Researcher: The target is a PA2169 family four-helix-bundle protein from Opitutaceae, or possibly one domain of it: MNTTTEETIHVLNNLIEVCCDGADGFGHAAEEVELPELQAVFRRLSEQCRDFAAALRTSVNQLGEKAEDSGSIAAKAHRGWMKLREVVTTKDNHAILAECERGEDHAVAAYRDALSATLDPTAAALVQRQYAEVQQSHDKVRDLRDSEVYQNV

The starting design is a 67-residue minibinder: DADVDALRRYARRLARRYSPDEIRRVYDAFVRIFRENGGHHSSSNDFLSREIFAVMRYLMQLLREQQ

Predicted structure:
């Protein structure tokens, strides 16, 4: 396996983690918000994250390597974290949106860092397409957070 | 050991994604729940597992290093 392919697999596995985190975060947010409009937005964003992770996994498999899934130990810790967050999460729509926006900041940064690496061309094209959509999702969440409709609720 | 490394990596992911205040709120809830359970882990309750306990420890170490 050459250095470019090895680096590509490493980068894609990191993005798979980021997308799985996003899917869980938006899925949780969809269950916590009470406005059907926000529920629908968060569900769509969660589905987008899952679709992105699946496409990244396919790309890793095509490079002859098994895509990283959450390890059973890390997965158990992750479930514990999410349940603990549920205990402390308020139904404050602005706070939920702020948390989602911070998660999207991380995702945007992760995709930008991935594109600074030397990637196999097919993988680079996929990451670039996903990056554009992640930026749009980030901007949408930010705009919802800053909307006066959800402030002071 | 590989389990320790995996849990440390996960803690670092959380520290990048969540603010110190959010982490502290979750930690405080964890401590309260853990004490109410007599200081015992539970394999059937993910929020009382050995794994989440280890992650909470690592998160607090990471936050102290940032100060």
């Amino acid at each position: 396996m050459n250095t470019t392919t090895e680096e590509t697999i490493h980068v894609l596995n990191n993005l798979i983690e980021v997308c799985c985190d996003g899917a869980d975060g938006f899925g949780h947010a969809a269950e916590e918000v009470e406005l059907p409009e926000l529920q629908a937005v968060f569900r769509r964003l969660s589905e987008q994250c899952r679709d992105f992770a699946a496409a990244l996994r396919t790309s890793v498999n095509q490079l002859g390597e098994k895509a990283e899934d959450s390890g059973s130990i890390a997965a158990k810790a992750h479930r514990g974290w999410m349940k603990l967050r549920e205990v402390v999460t308020t139904k404050d729509n602005h706070a939920i949106l702020a948390e989602c926006e911070r998660g999207e900041d991380h995702a945007v940064a992760a995709y930008r860092d991935a594109l600074s690496a030397t990637l196999d061309p097919t993988a680079a094209a996929l990451v670039q397409r996903q990056y554009a959509e992640v930026q749009q999702s980030h901007d949408k969440v930010r705009d919802l957070r800053d909307s006066e409709v959800y402030q002071n609720v | 050991d590989a389990d320790v490394d995996a849990l440390r990596r996960y803690a670092r992911r959380l520290a990048r994604r969540y603010s110190p205040d959010e982490i502290r709120r979750v930690y405080d809830a964890f401590v309260r729940i853990f004490r109410e359970n007599g200081g015992h882990h539970s394999s059937s309750n993910d929020f009382l597992s050995r794994e989440i306990f280890a992650v909470m420890r690592y998160l607090m170490q990471l936050l102290r290093e940032q100060q």

Where do they meet?

Modeller: Mostly along the target's helical stretch from I73 to R85. The binder's helices gather around target W81 and L84, helix 1 also reaches the acidic E17 and D21, and a binder loop meets the basic K76, R79 and K83. Every structure and outcome here is a computed prediction, with no laboratory measurement behind it.

Researcher: Binder L14, in helix 1, rests against target W81. Does L14I make a worse binder than the starting design, our baseline?

Modeller: No, predicted binding is about the same. Isoleucine still meets W81, and binder Y10 now touches that ring too. An aliphatic side chain of equal size seems to do the same job. The baseline keeps L14.

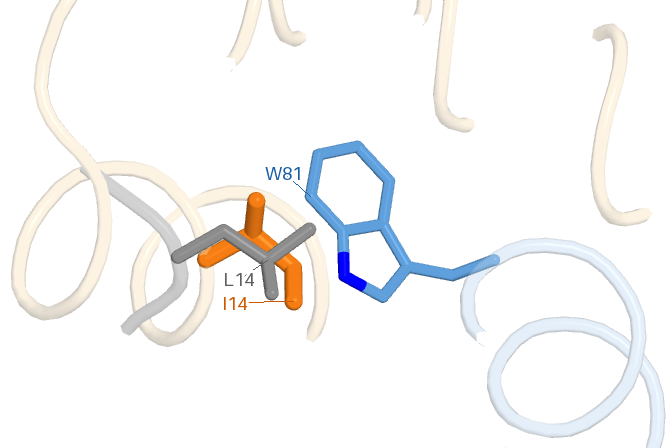
Close-up of L14I beside target W81, with the old side chain gray, the new one orange and target residues blue. The close-ups each come from a single predicted structure, whose polar contacts are dashed; only those that persist from model to model count as bonds in the text.

Researcher: Binder S43, in a loop, has a backbone hydrogen bond with target K76. Would S43E bind better or worse?

Modeller: Neither; the prediction is about level. Glutamate forms a salt bridge with K76 in place of the hydrogen bond, perhaps an even trade. The replacement is not kept.

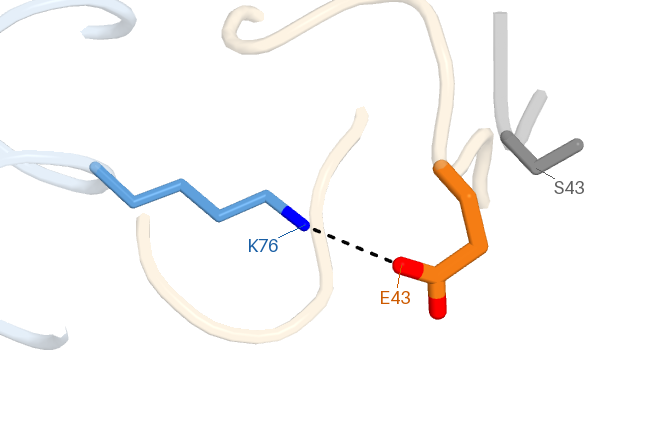
Close-up of S43E with target K76.

Researcher: Back at binder L14, against target W81, does L14F lose or gain affinity?

Modeller: It is predicted to lose a great deal. No reliable bound arrangement emerges, so there are no contacts to interpret. Since leucine and isoleucine both fit, the aromatic ring may be too bulky. L14 stays.

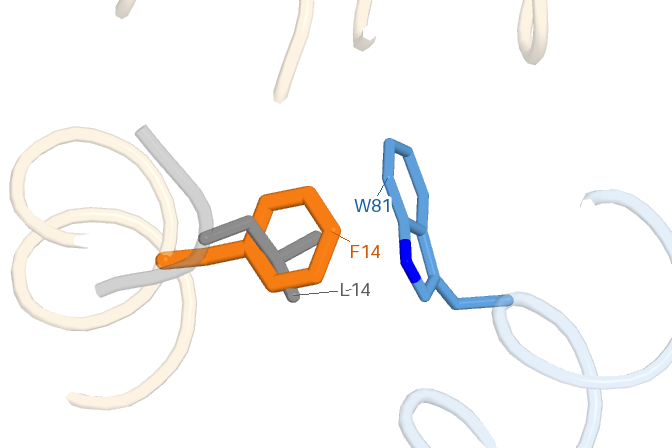
Close-up of L14F with target W81.

Researcher: Binder Y10, in helix 1, lies against target A77 and H78 and hydrogen-bonds to H78. Is Y10F worth it?

Modeller: Probably, yes: a large gain in binding is predicted. Phenylalanine gives up the hydrogen bond, keeps both packing partners and adds target D21. Binder R9 also forms salt bridges with target E17 and E68, and binder E22 no longer sits near the like-charged target E99. Removing the hydroxyl may let helix 1 settle more favorably. This variant becomes the baseline.

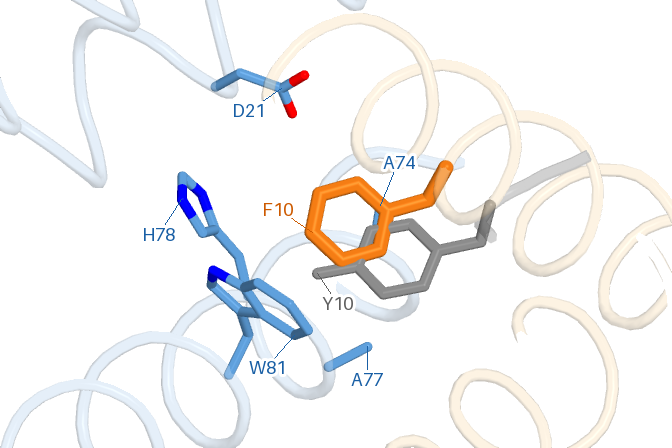
Close-up of Y10F among target D21, A74, A77, H78 and W81.

Researcher: Binder D3, at the start of helix 1, contacts target I73. If we introduce D3P, should we expect improvement?

Modeller: No, expect no meaningful change. Proline only grazes I73, while binder R9 picks up a hydrogen bond to target S70. Proline is often tolerated in a helix's first turn, and this contact seems to matter little. D3 remains.

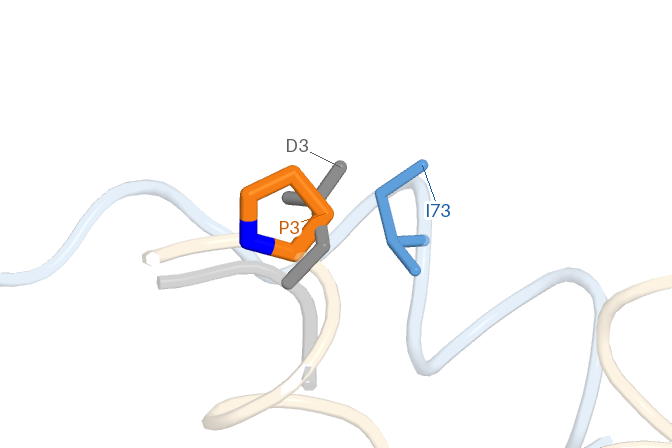
Close-up of D3P with target I73.

Researcher: Binder R13, in helix 1, lies on target E17 and forms salt bridges with both E17 and D21. Is the binder worse after R13K?

Modeller: Yes, it is predicted to bind far worse, and the complex cannot be placed with confidence. Lysine keeps the charge, so I infer that arginine's reach and broad guanidinium group are what span the two carboxylates. We keep R13.

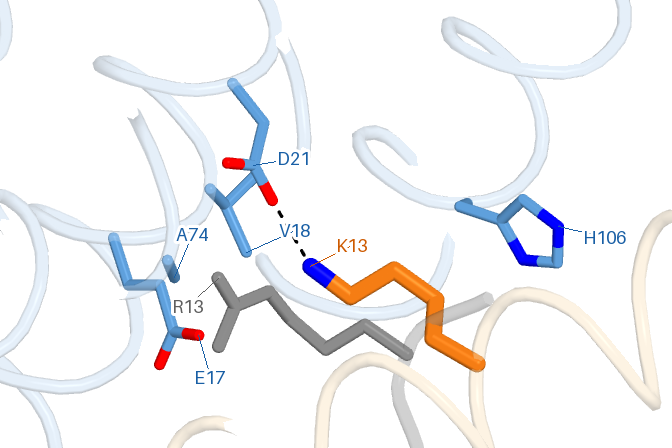
Close-up of R13K with target E17, V18, D21, A74 and H106.

Researcher: Binder R9, a turn earlier, also lies on target E17 and pairs with the charges of E17 and E68. Would R9M bind better or worse?

Modeller: Much worse, by the prediction. Methionine finds no lasting partner on the target. Binder F10 slips from D21 toward W81, and binder Y18 loses the hydrogen bonds it makes in the baseline to target W81 and E99. The positive charge probably anchors this end of the helix, so R9 stays.

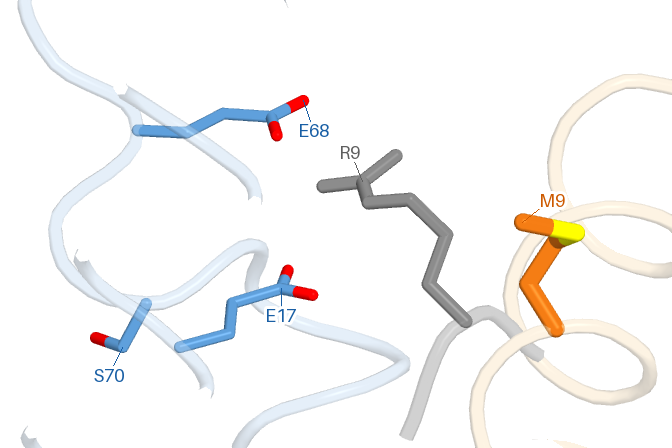
Close-up of R9M with target E17, E68 and S70.

Researcher: Binder A6, in helix 1, just brushes target S70. Does A6Q lose or gain affinity?

Modeller: Predicted affinity drops sharply. Glutamine makes only faint contact with target G71, I73 and A74, while binder R9 loses its packing on E17 and F10 leaves D21. A small residue may be what lets the helix lie close here. A6 is retained.

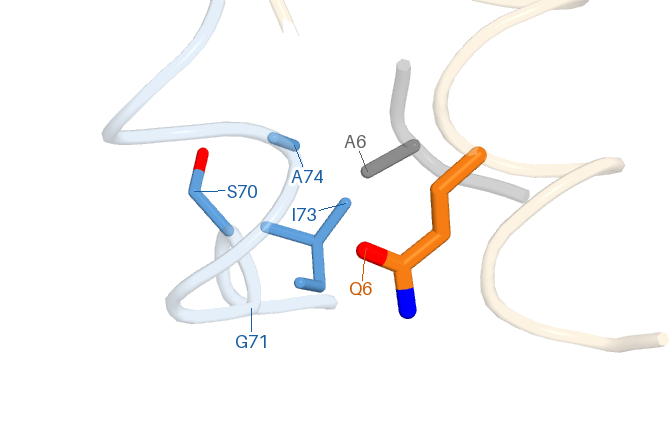
Close-up of A6Q near target S70, G71, I73 and A74.

Researcher: Binder E51, in helix 3, sits against target K76 and A77, with a salt bridge to K76. Is E51L worth making?

Modeller: Probably not; binding is predicted to fall a long way. Leucine touches I73 and K76 but cannot pair with a charge, and binder D46 also loses its salt bridge to target R79. The added hydrophobic contact apparently cannot repay those losses. The baseline keeps E51.

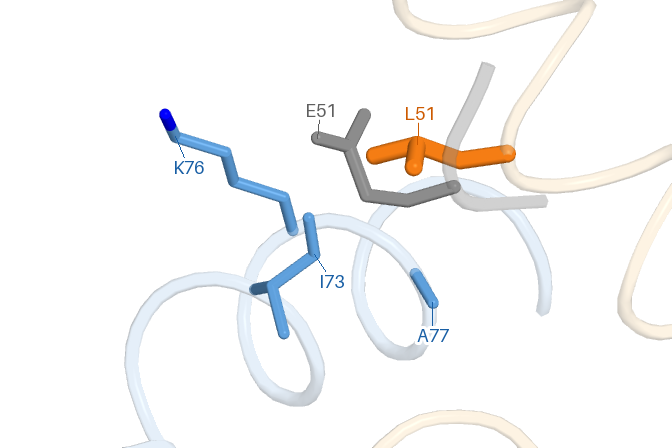
Close-up of E51L with target I73, K76 and A77.

Researcher: Binder F47, in a loop, covers target K83 and L84. Should we expect F47R to improve things?

Modeller: No, expect a steep decline. Arginine holds no consistent contact with the target, and neighboring binder D46 loses its packing on R79. The replacement removes a hydrophobic partner for L84 and brings positive charge toward a basic patch, and either could be responsible. F47 stays.

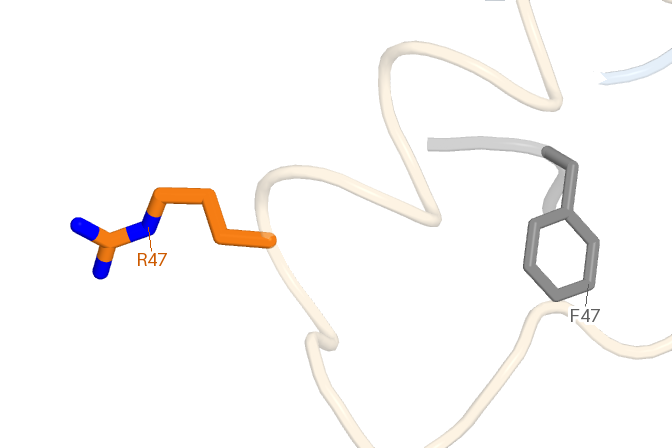
Close-up of F47R, with the old binder laid onto the new pose.

Researcher: Binder L7, in helix 1, leans on target I73. Is the binder worse after L7V?

Modeller: Yes, its predicted binding is far worse. Valine hardly reaches I73, binder R9 loses its salt bridge to E68, and F10 comes off D21. Valine is shorter and less at home in a helix, which may unsettle the nearby contacts. It is not carried forward.

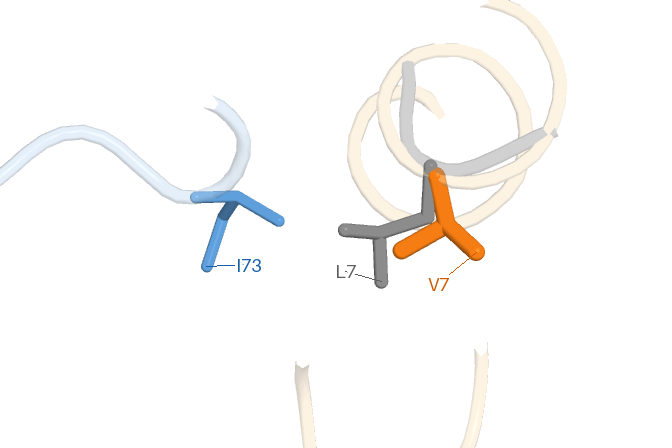
Close-up of L7V with target I73, the old binder laid onto the new pose.

Researcher: Binder F30, in helix 2, meets target L84. Would F30Y bind better or worse?

Modeller: The prediction is far worse. Tyrosine still meets L84, so the local contact does not explain it. Farther off, binder Y18 loses its hydrogen bonds to W81 and E99, and binder E22 approaches the like-charged E99. Possibly the hydroxyl is hard to accommodate and shifts the binder. We keep F30.

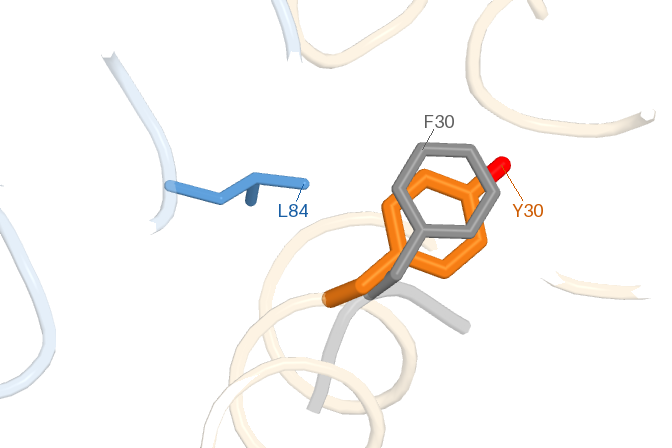
Close-up of F30Y with target L84.

Researcher: Returning to binder L7 and its contact with target I73, does L7Q lose or gain affinity?

Modeller: It loses heavily in the prediction. Glutamine does reach I73, yet binder R9 loses its packing on E17, F10 leaves D21, and Y18 loses its bond to W81. Taken with valine, this suggests the position needs both leucine's length and its nonpolar character. L7 remains.

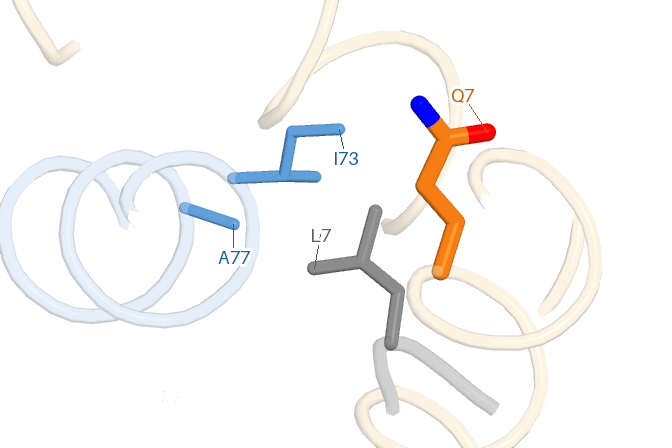
Close-up of L7Q with target I73 and A77.

Researcher: Binder R9 has those salt bridges to target E17 and E68. Is R9Y worth it?

Modeller: Probably not; a large fall in binding is predicted. Tyrosine lies on E17 and hydrogen-bonds to target N14 and E17, but the salt bridges are gone, as is binder Y18's bond to E99. Neither methionine nor tyrosine stands in for arginine, which points to the charge. The baseline is unchanged.

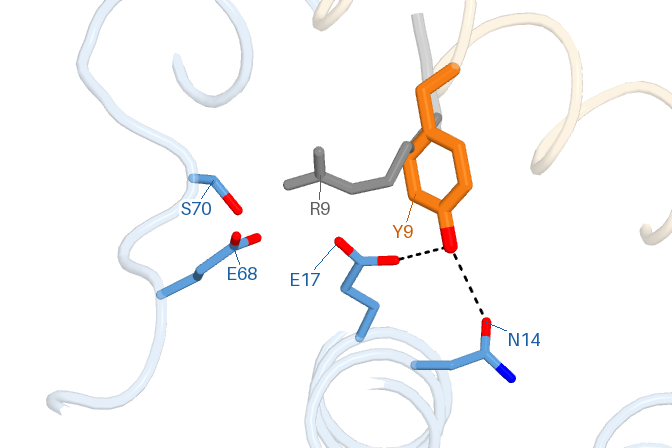
Close-up of R9Y with target N14, E17, E68 and S70.

Researcher: Binder I52, in helix 3, nestles against target G80, W81 and L84. With I52M, should we expect improvement?

Modeller: No, expect binding to be much weaker. Methionine touches the same residues, so those contacts alone give no explanation. Elsewhere, binder F10 leaves D21 and Y18 trades its hydrogen bond with W81 for one with R85. Isoleucine's compact, branched shape may seat the binder more precisely. I52 stays.

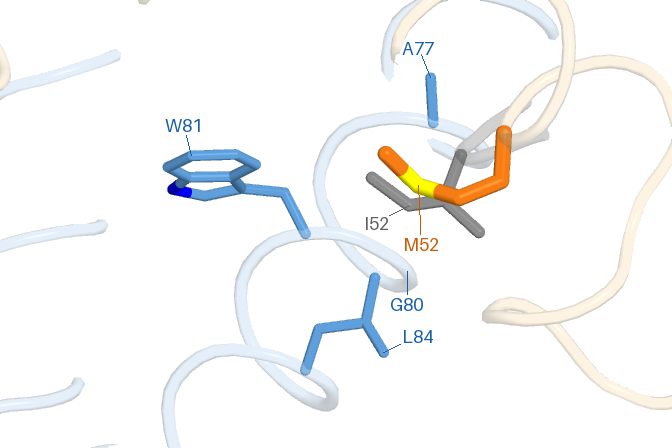
Close-up of I52M with target A77, G80, W81 and L84.

Researcher: In the baseline, binder R17, in helix 1, only skims target H78 and R102. Is the binder worse after R17I?

Modeller: No, it is predicted to bind better. Isoleucine packs against target R102 and H106, with a backbone hydrogen bond to R102. Binder D46 also gains contact with K83, and F47 with V87. A compact nonpolar residue probably sits more comfortably beside R102 than another positive charge does. R17I joins Y10F in the baseline.

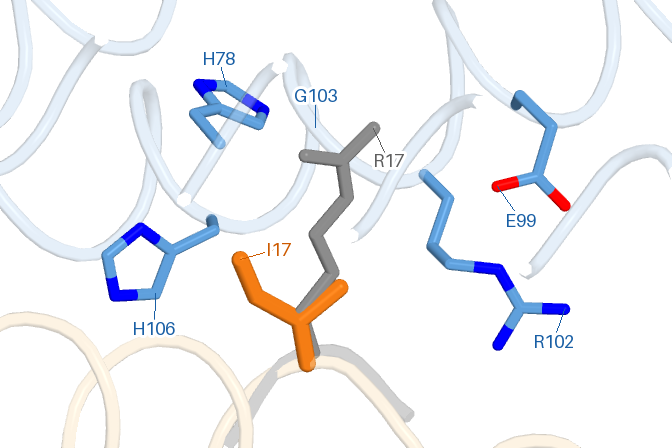
Close-up of R17I with target H78, E99, R102, G103 and H106.

Researcher: Binder A29, in helix 2, is in marginal contact with target L84, V87 and V88. Would A29M bind better or worse?

Modeller: Neither; predicted binding is about the same. Methionine does pack against V87 and V88, but the extra contact may only offset the cost of ordering a flexible side chain. A29 is kept.

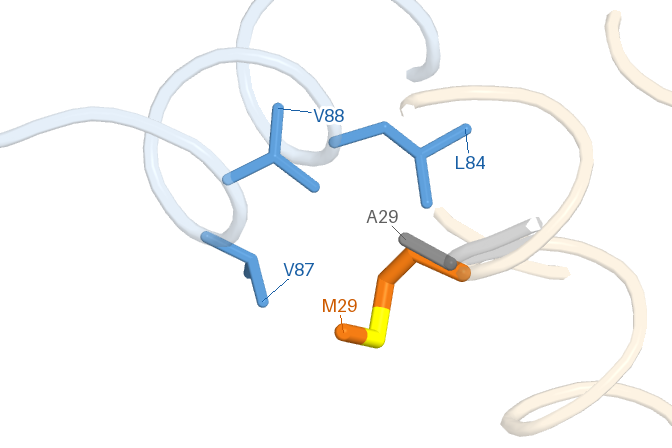
Close-up of A29M with target L84, V87 and V88.

Researcher: Which design comes out best, and what does this target want from a binder?

Modeller: The best is Y10F/R17I, with a confidently modelled interface and far better predicted binding than the start: DADVDALRRFARRLARIYSPDEIRRVYDAFVRIFRENGGHHSSSNDFLSREIFAVMRYLMQLLREQQ

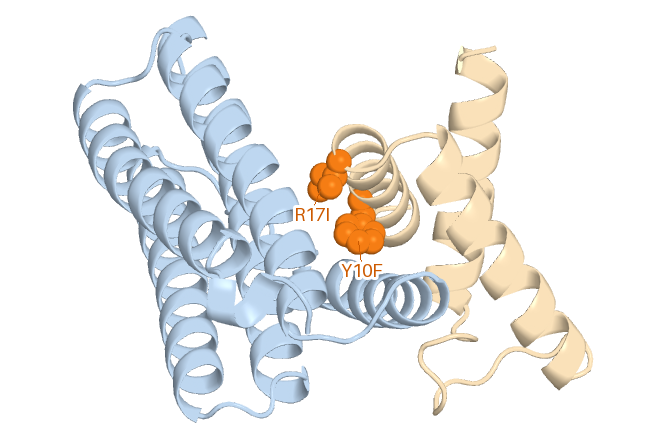
The whole final complex, target pale blue and binder pale orange, with the side chains that differ from the start as orange spheres.

The predictions favor a closely fitted hydrophobic center. Binder L14, Y18, V26, I52, M56 and L59 surround target W81, while F30 and F47 cover L84. Position 14 accepts leucine or isoleucine, and position 52 prefers isoleucine to methionine. Along helix 1, they favor a small residue at 6, leucine at 7 against target I73, phenylalanine at 10 against A77 and H78, and isoleucine at 17 against R102 and H106.

Around that center, they favor complementary charges: binder arginines at 9 and 13 for the target's E17, D21 and E68, and the acidic binder D46 and E51 for K76, R79 and K83. Positions 3, 29 and 43 tolerate the replacements tried, with no predicted gain.

The changes to avoid are neutralizing 9 or 51, using lysine at 13, adding bulk at 6 or 14, shortening 7 or making it polar, adding a hydroxyl to the rings at 10 or 30, and putting arginine at 47. Even a replacement that keeps its own contacts can be predicted to bind much worse, so the fit of the whole interface needs checking each time.